Interviewer: What surface of the target does the binder cover?

Designer: The target is the [ribosomal protein bS18]-alanine N-acetyltransferase of [Eubacterium] infirmum. The surface is mostly strands and neighbouring loops, with a helix at one edge, and it mixes hydrophobic, polar and charged side chains. Every structure and binding outcome we discuss is predicted, not measured.

Interviewer: The target sequence is: MIIRAAEQMDIDAIVRVENACFSTPWSIDAIKHEICENKLADFMIACDEENNIIGYIGIWTLLDECQINRIAVMPEKRKIGIGKTILNHVIELTRDMGVKSWYLEVRESNTAAQALYRNAGFSSVGTRKNYYINPVEDAVLMSLEEADA

The starting design, a 66-residue minibinder, is: MRRELIRWIFSAYQRSQQGSNDEPINEGAKLFKEDPEAVKAFLDELISKGTPEFIELVEKTVNKIQ

Folding the sequences together gives this model.
């Protein structure tokens, strides 16, 4: 498995993964903007040995803080640690760039994702009422803080 | 307040991609009035770190509350 920055040529494959993973997927234009134009954003893809995109992570960084906006793993590739591998890779990469704090929001009902984040060292630090729509649901705000370096 | 300012910038940038222009400055002005010293420290940090794309947003918001 190789993790690399997404390029414009990867967009169609990313859209296919997005549509497979989410009931309200990002549009192709939104994905293109994140990959090609958004200066805050880094969009990283995970590829298998046959160069198929099997997952990705989208983040924003500003100063020493990172917001994780999206993690996707192809449904048939879940439960074999790909999500944790992608997450840990990006945390390590951004740590080397000077990031000290990582944040994300996750649906209160998404206990599997929350467990993934806890196993990576994230902890719950708050709740955002009615943050999500379709259906309306509270978000759990989670953070990872860099230990003293 | 530093985290709230960073999250305000993230929110403002997200909204500008959706075509909304003036609301982030109004929201920032409320935060800026709550703790002007924290805002000054934040702007100094943005300048020292070489992130000029967000300095303009902060400066416009400071100018609104004068």
């Amino acid at each position: 498995m190789i993790i690399r920055a997404a390029e414009q040529m990867d967009i169609d494959a990313i859209v296919r993964v997005e549509n497979a993973c989410f009931s309200t997927p990002w549009s192709i234009d939104a994905i293109k903007h994140e990959i090609c134009e958004n200066k805050l954003a880094d969009f990283m893809i995970a590829c298998d040995e046959e160069n198929n995109i099997i997952g990705y992570i989208g983040i924003w960084t500003l100063l020493d803080e990172c917001q994780i906006n999206r993690i996707a793993v192809m449904p048939e590739k879940r439960k074999i640690g790909i999500g944790k591998t992608i997450l840990n890779h990006v945390i390590e990469l951004t740590r080397d760039m000077g990031v000290k704090s990582w944040y994300l929001e996750v649906r209160e009902s998404n206990t599997a994702a929350q467990a993934l984040y806890r196993n990576a060292g994230f902890s719950s630090v708050g709740t955002r009422k009615n943050y999500y729509i379709n259906p309306v649901e509270d978000a759990v705000l989670m953070s990872l803080e860099e230990a003293d370096a | 307040m530093r985290r709230e300012l960073i999250r305000w910038i993230f929110s403002a940038y997200q909204r500008s991609q959706q075509g909304s222009n003036d609301e982030p400055i109004n929201e920032g002005a409320k935060l800026f009035k709550e703790d002007p010293e924290a805002v000054k420290a934040f702007l100094d940090e943005l300048i020292s770190k070489g992130t000029p794309e967000f300095i303009e947003l902060v400066e416009k918001t400071v100018n609104k509350i004068q």

Each round makes substitutions in the template, the best binder so far. Is Gln14Arg a neutral change for binding?

Designer: No, it's predicted to be beneficial, and it becomes the template. The starting design has no reliable placement on the target. With arginine in helix 1 it does: Arg14 lies against the target's Trp60, hydrogen-bonds to Asn69 and Tyr131, and forms a salt bridge with Glu105. A long, positive side chain seems well suited to reaching past the ring to those polar partners.

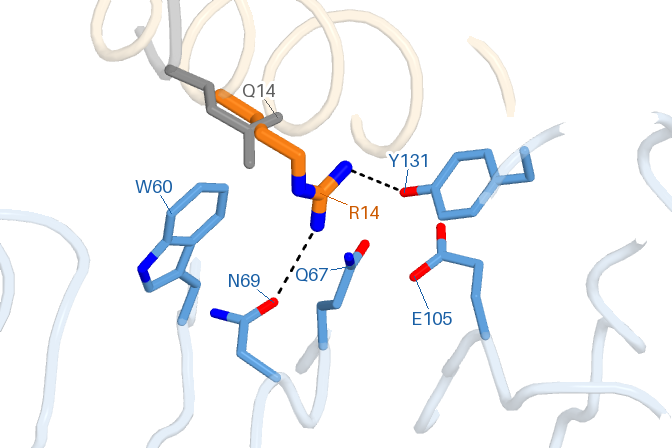
Gln14Arg near the target's Trp60, Asn69, Glu105 and Tyr131, with the old side chain gray, the new one orange and target residues blue. Each close-up shows one of several predicted models, with close polar atoms joined by dashes; a bond that most other predictions lack is treated as absent in the text.

Interviewer: Is Ile6Thr/Phe42Arg an improvement over the template?

Designer: No, it's a predicted step backward, and the placement becomes uncertain. In the template, Ile6 in helix 1 rests on the target's Leu62, Leu63 and Glu65, and Phe42 in helix 3 also meets Leu63. Both substitutions bring polar groups to those leucines, which probably suits them poorly, though either could be responsible.

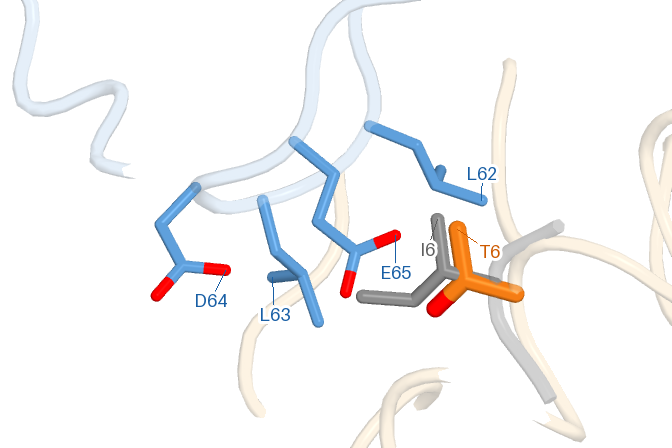
Ile6Thr beside the target's Leu62, Leu63 and Glu65.

Interviewer: How does Arg2Val/Tyr13Ser alter recognition of the target?

Designer: Predicted recognition worsens, again without a dependable binding position. Both sites are in helix 1. Valine cannot make Arg2's salt bridge to the target's Asp64. Serine is probably too short to replace Tyr13, which hydrogen-bonds to the target's Asn38 and leans on Leu40 and Trp60.

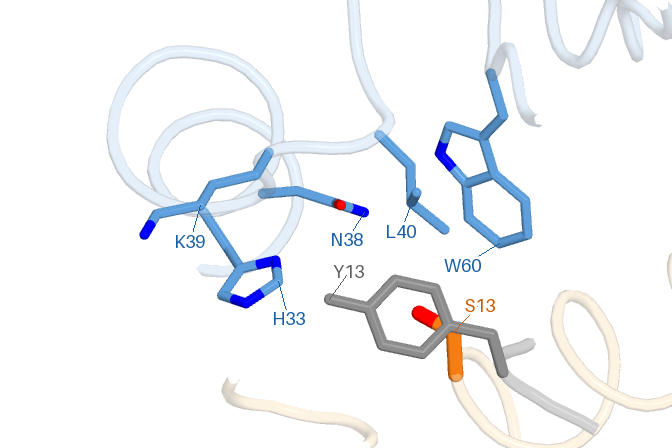
Tyr13Ser with the target's Asn38, Leu40 and Trp60.

Interviewer: Would Ser11His/Lys49Val be worth keeping?

Designer: Yes, predicted binding improves, and both enter the template. Ser11 in helix 1 has no consistent partner, whereas the larger histidine reaches the target's Arg128, which also gains a salt bridge from the binder's Glu27. In helix 3, Val49 only grazes the target's Leu63, where lysine sat against it. The binder's Ile9, Phe10 and Tyr13 give up some packing, so the new hold on Arg128 may be what compensates.

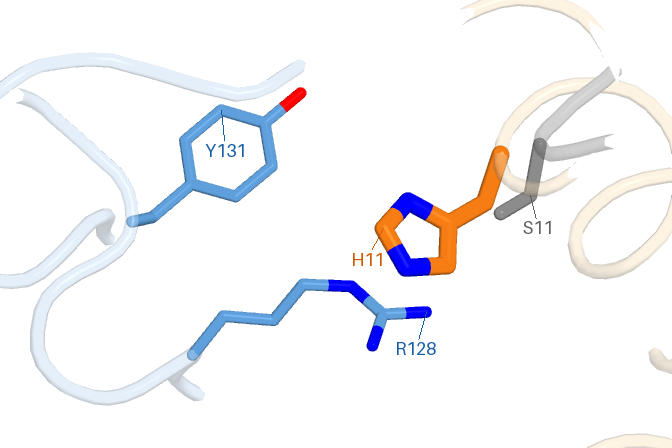
Ser11His near the target's Arg128 and Tyr131.

Interviewer: Is binding gained or reduced with Arg14Glu?

Designer: Reduced, in the prediction, so arginine stays. Glutamate still meets the target's Trp60 and Tyr131, but the Asn69 hydrogen bond goes, and the salt bridge with Glu105 becomes a close approach of negative charges. Repulsion is a likely cause. The binder's Arg3 and Phe10 lose some packing too.

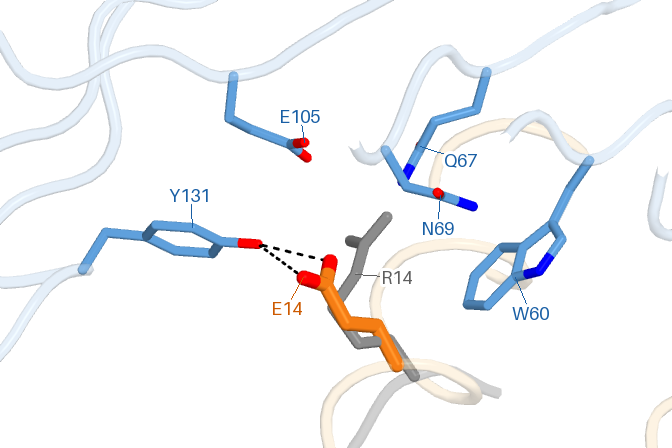
Arg14Glu among the target's Trp60, Asn69, Glu105 and Tyr131.

Interviewer: Is Tyr13Phe/Glu27His neutral?

Designer: No, it's predicted to be detrimental. Phe13 keeps tyrosine's contact with the target's Trp60 but not with Leu40. His27, in helix 2, loses glutamate's salt bridge to the target's Arg128 and finds no regular partner. Either loss could matter.

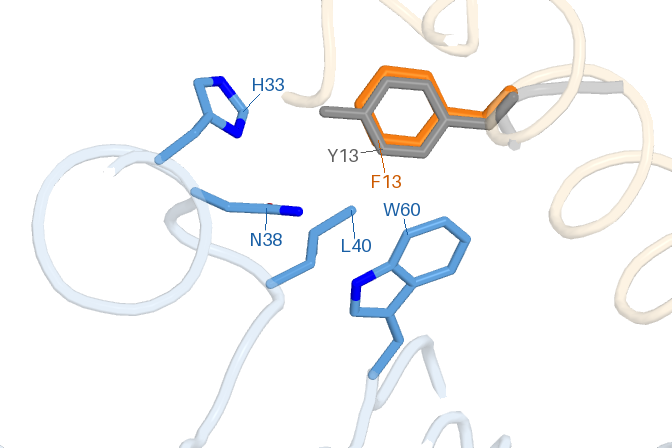
Tyr13Phe alongside the target's Leu40 and Trp60.

Interviewer: Does Ile6Val/Arg15Phe improve on the template?

Designer: No, it's a large predicted step backward, with no trustworthy placement. Valine shortens the side chain lying on the target's Leu62, Leu63 and Glu65. Arg15 in helix 1 only brushes the target's Tyr131, but phenylalanine there removes a charge and adds a hydrophobic ring. The contacts cast suspicion on position 6 without isolating it.

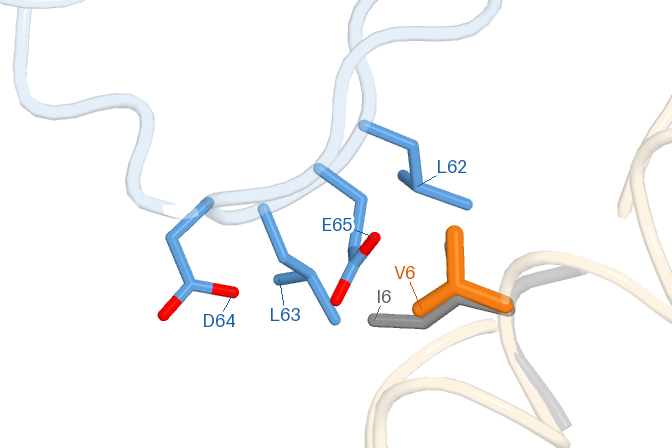
Ile6Val next to the target's Leu62, Leu63 and Glu65.

Interviewer: What does Arg2His/Ile6Val/Phe10Arg/His11Gln do to recognition?

Designer: Predicted recognition worsens sharply, and the binder has no convincing position. This changes much of helix 1's binding face: Arg2 at the target's Leu63 and Asp64, Ile6 on the leucines, His11 on Arg128, and Phe10 across Trp60, Leu62, Glu65 and Gln67. A charge in place of that ring is plausibly costly, but the blame can't be divided.

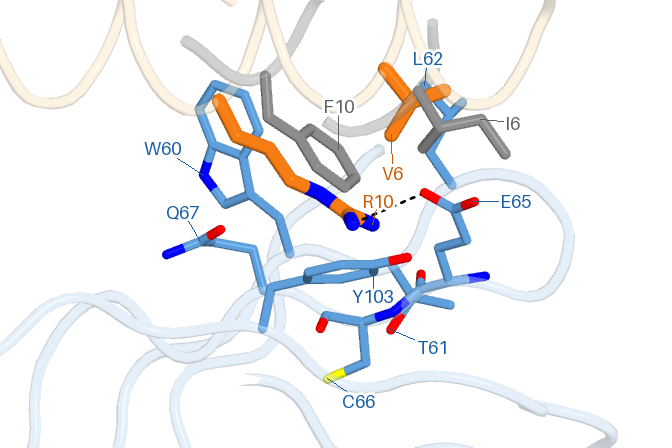
Phe10Arg and Ile6Val over the target's Trp60, Leu62, Glu65 and Gln67.

Interviewer: Would Phe54Trp be worth adopting?

Designer: No, predicted binding declines. In helix 4, tryptophan meets the same target residues as phenylalanine, Leu40 and Leu62. The binder's Thr51 picks up Leu40, but Tyr13 loses it, and Arg7 loses its salt bridge to the target's Glu145. The larger ring may unsettle its neighbours in this setting without finding new partners.

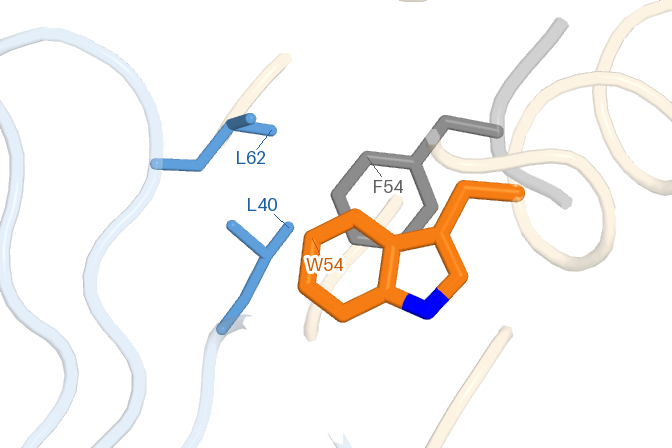
Phe54Trp against the target's Leu40 and Leu62.

Interviewer: Does Tyr13Leu/Gln17Glu gain or reduce binding?

Designer: It reduces predicted binding. Leu13 preserves tyrosine's contacts with the target's Leu40 and Trp60, and the binder's Ile9 gains Leu62. Gln17 in helix 1 only skims the target's His33, while glutamate reaches Trp60 but sits close to Glu34. That repulsion may outweigh the added packing, though losing the aromatic ring could contribute.

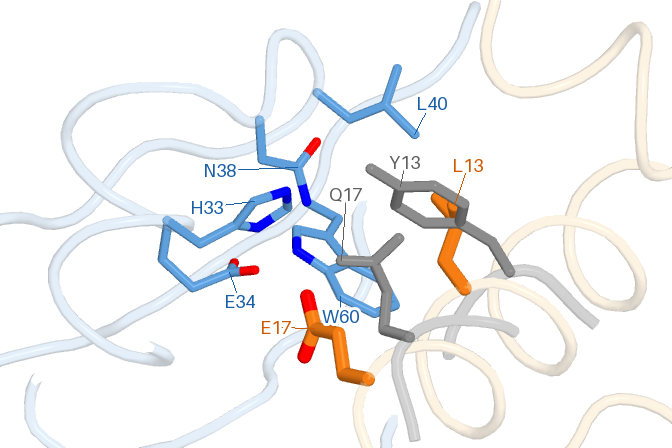
Tyr13Leu and Gln17Glu near the target's His33, Glu34, Leu40 and Trp60.

Interviewer: Is Arg3Lys/Phe54Ser a neutral change?

Designer: No, it's predicted to be highly detrimental. Arg3 in helix 1 bridges to the target's Glu65 and Glu145 and hydrogen-bonds to Ser101. Lysine, lacking arginine's broad, forked tip, keeps only Glu145. Ser54 abandons the target's Leu40 and hardly reaches Leu62. New packing by the binder's Tyr13 and Val49 apparently can't make up for this.

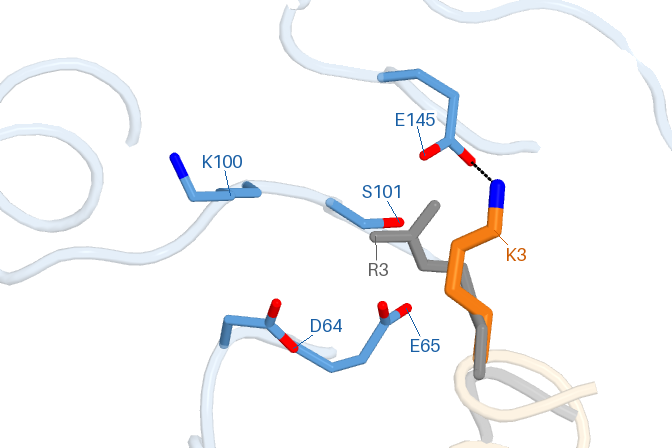
Arg3Lys with the target's Glu65, Ser101 and Glu145.

Interviewer: Is Arg14Tyr/Glu23Asp better than the template?

Designer: No, the prediction is a step backward. Tyr14 still lies on the target's Trp60, but arginine's links to Asn69, Tyr131 and Glu105 all vanish. Asp23, in a loop, loses only a faint contact with the target's Arg128, so position 14 is the likelier cause.

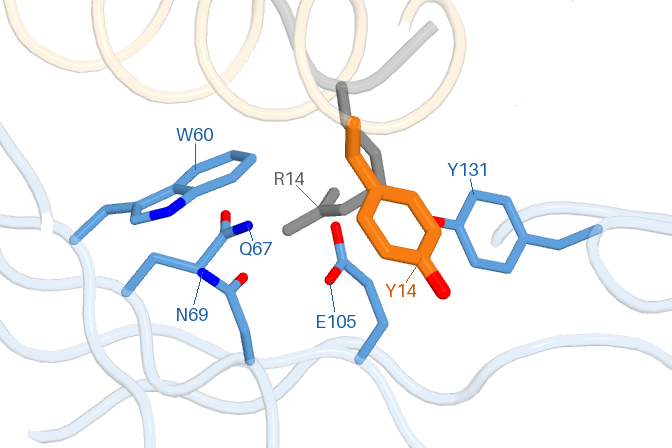
Arg14Tyr beside the target's Trp60, Asn69, Glu105 and Tyr131.

Interviewer: How does Phe42Val/Phe54Trp change recognition?

Designer: Predicted recognition improves, and the pair joins the template. Val42 has only light contact with the target's Leu62 and Leu63, where phenylalanine pressed on Leu63. Trp54 leaves Leu62, spreads over Asn38, Leu40 and Trp60, and hydrogen-bonds to Asn38. The binder's Glu45 gains the target's Leu62, Leu46 gains Leu40, and Tyr13 trades Leu40 for a hydrogen bond to His33, while Phe10 loses Glu65.

Since Phe54Trp alone fares worse, the smaller residue at 42 may let the helices settle in a way that accommodates tryptophan. Valine isn't tried alone, so its separate worth is unknown.

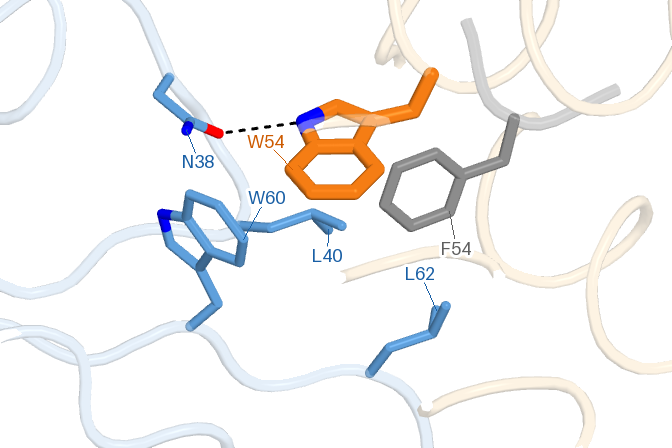
Phe54Trp among the target's Asn38, Leu40, Trp60 and Leu62.

Interviewer: Is His11Tyr/Arg14Thr worth keeping?

Designer: No, binding is predicted to decline. Tyr11 meets the target's Arg128 and Tyr131 just as histidine does. Thr14, though, scarcely reaches Trp60, Gln67 and Tyr131, and makes none of arginine's polar bonds. As with the other replacements at 14, losing the Glu105 salt bridge is a plausible cost.

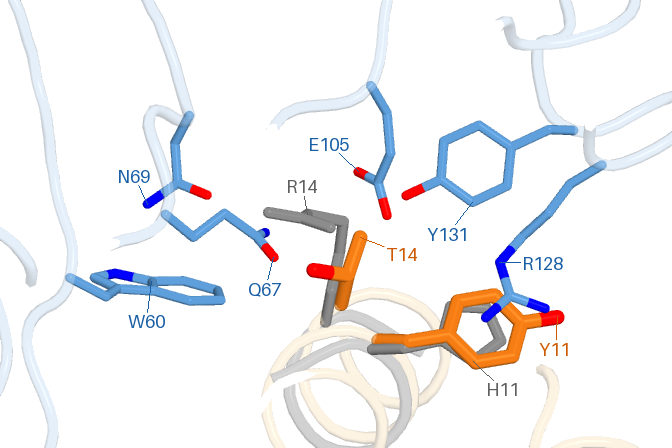
Arg14Thr and His11Tyr near the target's Trp60, Glu105, Arg128 and Tyr131.

Interviewer: Is binding gained or reduced with Arg2Val/Arg3Lys?

Designer: The model says reduced. Val2 loses the salt bridge to the target's Asp64 and most of its contact with Leu63. Lys3 again holds Glu145 but lets go of Glu65 and Ser101. Positive charge alone doesn't seem to reproduce what these arginines do on this acidic patch.

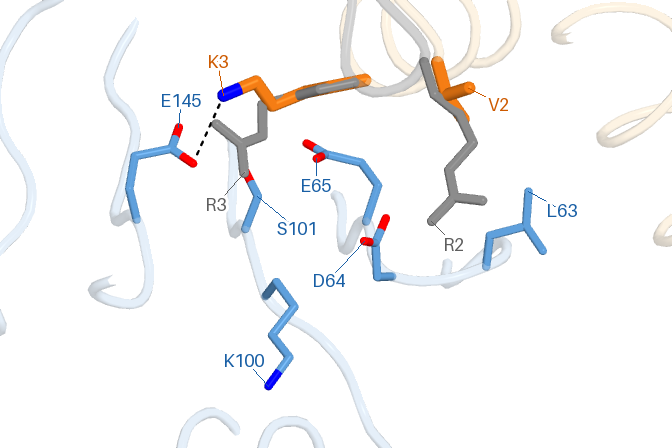
Arg3Lys and Arg2Val by the target's Asp64, Glu65, Ser101 and Glu145.

Interviewer: Is Phe10Leu/Glu53Ile neutral for binding?

Designer: No, it's predicted to do a lot of harm. Leu10 retains the target's Trp60, Leu62 and Gln67 but loses Thr61. Ile53 in helix 4 exchanges glutamate's hydrogen bond to the target's His33 for packing on Leu40. Elsewhere, the binder's Tyr13 also loses His33, Arg3 loses its bridge to Glu65, and Arg2 leaves Leu63. Despite gains at the binder's Ile9, His11 and Tyr13, the lost polar links may dominate.

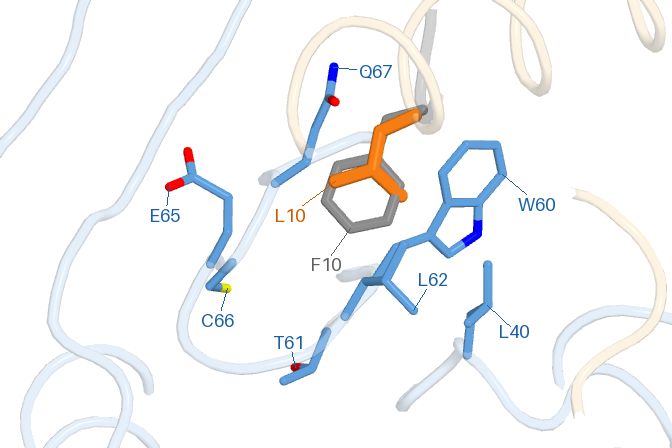
Phe10Leu over the target's Trp60, Thr61, Leu62 and Gln67.

Interviewer: Is Glu45Tyr/Trp54Leu an improvement?

Designer: No, it's a predicted setback. Tyr45 in helix 3 covers the target's Leu62 and Leu63, as glutamate already does. Leu54 keeps Leu40 but loses Trp60 and Asn38, having no ring nitrogen to donate a hydrogen bond. The binder's Val42 settles on Leu62, while Tyr13 loses His33. The missing tryptophan looks the likelier explanation.

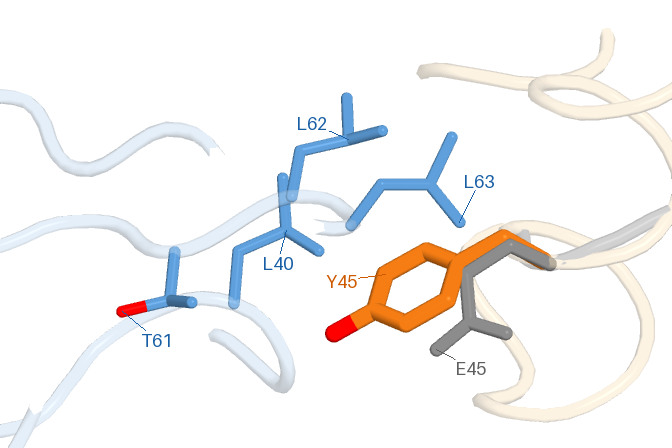
Glu45Tyr against the target's Leu62 and Leu63.

Interviewer: How does Phe10Tyr/Glu53Gln affect recognition?

Designer: Predicted recognition becomes much worse, and the placement is no longer reliable. Tyrosine adds a hydroxyl to the ring nestled against the target's Trp60, Thr61, Leu62 and Gln67, where there may be no room for it. Glutamine removes the charge from the partner of the target's His33. Both look conservative, and either might be the cause.

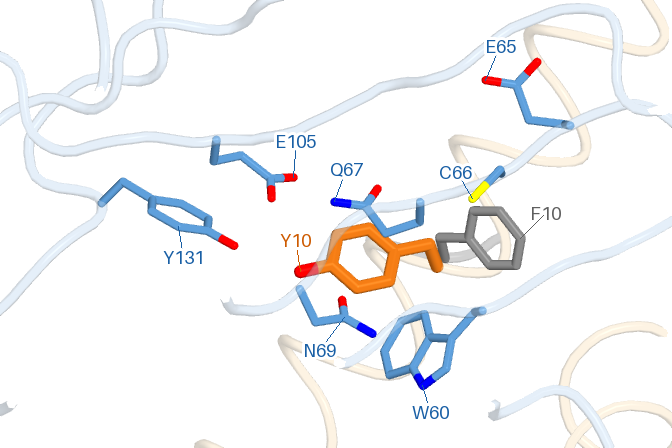
Phe10Tyr, laid onto the earlier design's pose, near the target's Trp60, Glu65 and Gln67.

Interviewer: Would Met1Gly/Asn26Asp/Val49Leu/Thr51Ala be worth keeping?

Designer: Yes, predicted binding improves, making this the template. Position 1 at the chain's start and position 26 in helix 2 have no lasting target contact before or after. Leu49, like valine, only grazes the target's Lys39 and Leu40. In a loop, Ala51 rests on Lys39 where threonine met Leu40. These small shifts don't explain the gain.

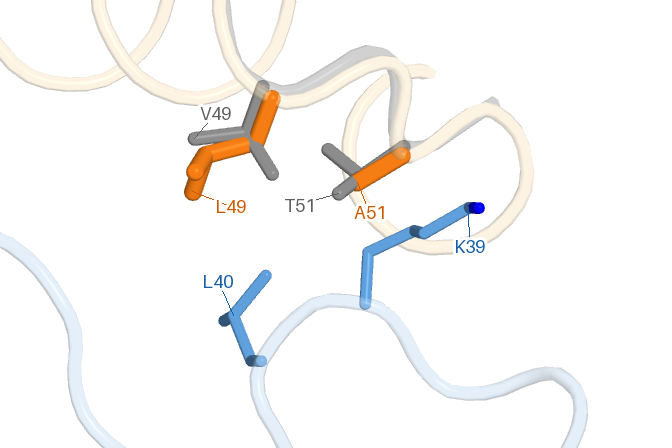
Thr51Ala and Val49Leu beside the target's Lys39 and Leu40.

Interviewer: Which design is best overall?

Designer: That one. It is predicted to bind far better than the starting design, with a confidently modelled interface. It carries Met1Gly, Ser11His, Gln14Arg, Asn26Asp, Phe42Val, Lys49Leu, Thr51Ala and Phe54Trp.

Its sequence is: GRRELIRWIFHAYRRSQQGSNDEPIDEGAKLFKEDPEAVKAVLDELISLGAPEWIELVEKTVNKIQ

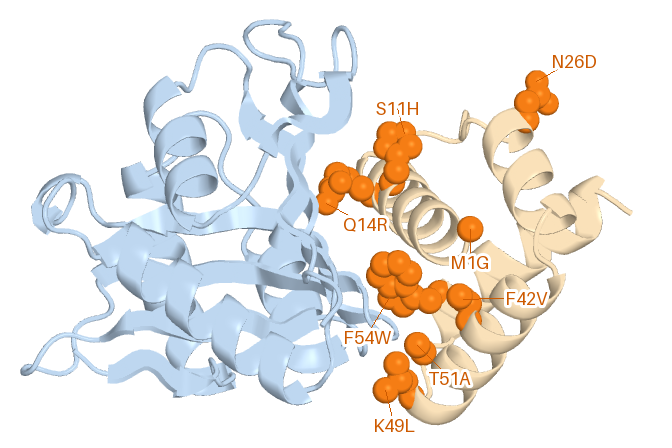
The whole final complex, with the target pale blue, the binder pale orange and side chains that differ from the start as orange spheres.

Interviewer: So what does this target want from a binder?

Designer: The predictions favor a hydrophobic centre flanked by arginines, mostly presented by helix 1. Arg14 has the clearest support, lying on the target's Trp60 and reaching Asn69, Glu105 and Tyr131. The binder's Arg2, Arg3 and Arg7 serve the acidic patch of Asp64, Glu65 and Glu145. Between them, Ile6 and Phe10 cover the target's stretch from Trp60 to Gln67, and His11 meets Arg128.

On the other side, the favored binder residues are rings that also hydrogen-bond: Tyr13 to the target's His33 and Asn38, and Trp54 to Asn38, provided it comes with Val42. Glu53 adds a bond to His33, while Glu45 and Leu46 help cover the target's leucines.

The predictions discourage acidic side chains near the target's Glu105 or Glu34, lysine at binder position 3, smaller or polar residues at 6 and 54, and even modest changes at 10 and 53. Most of those warnings come from combined substitutions, so they are less certain than the preference for arginine at 14.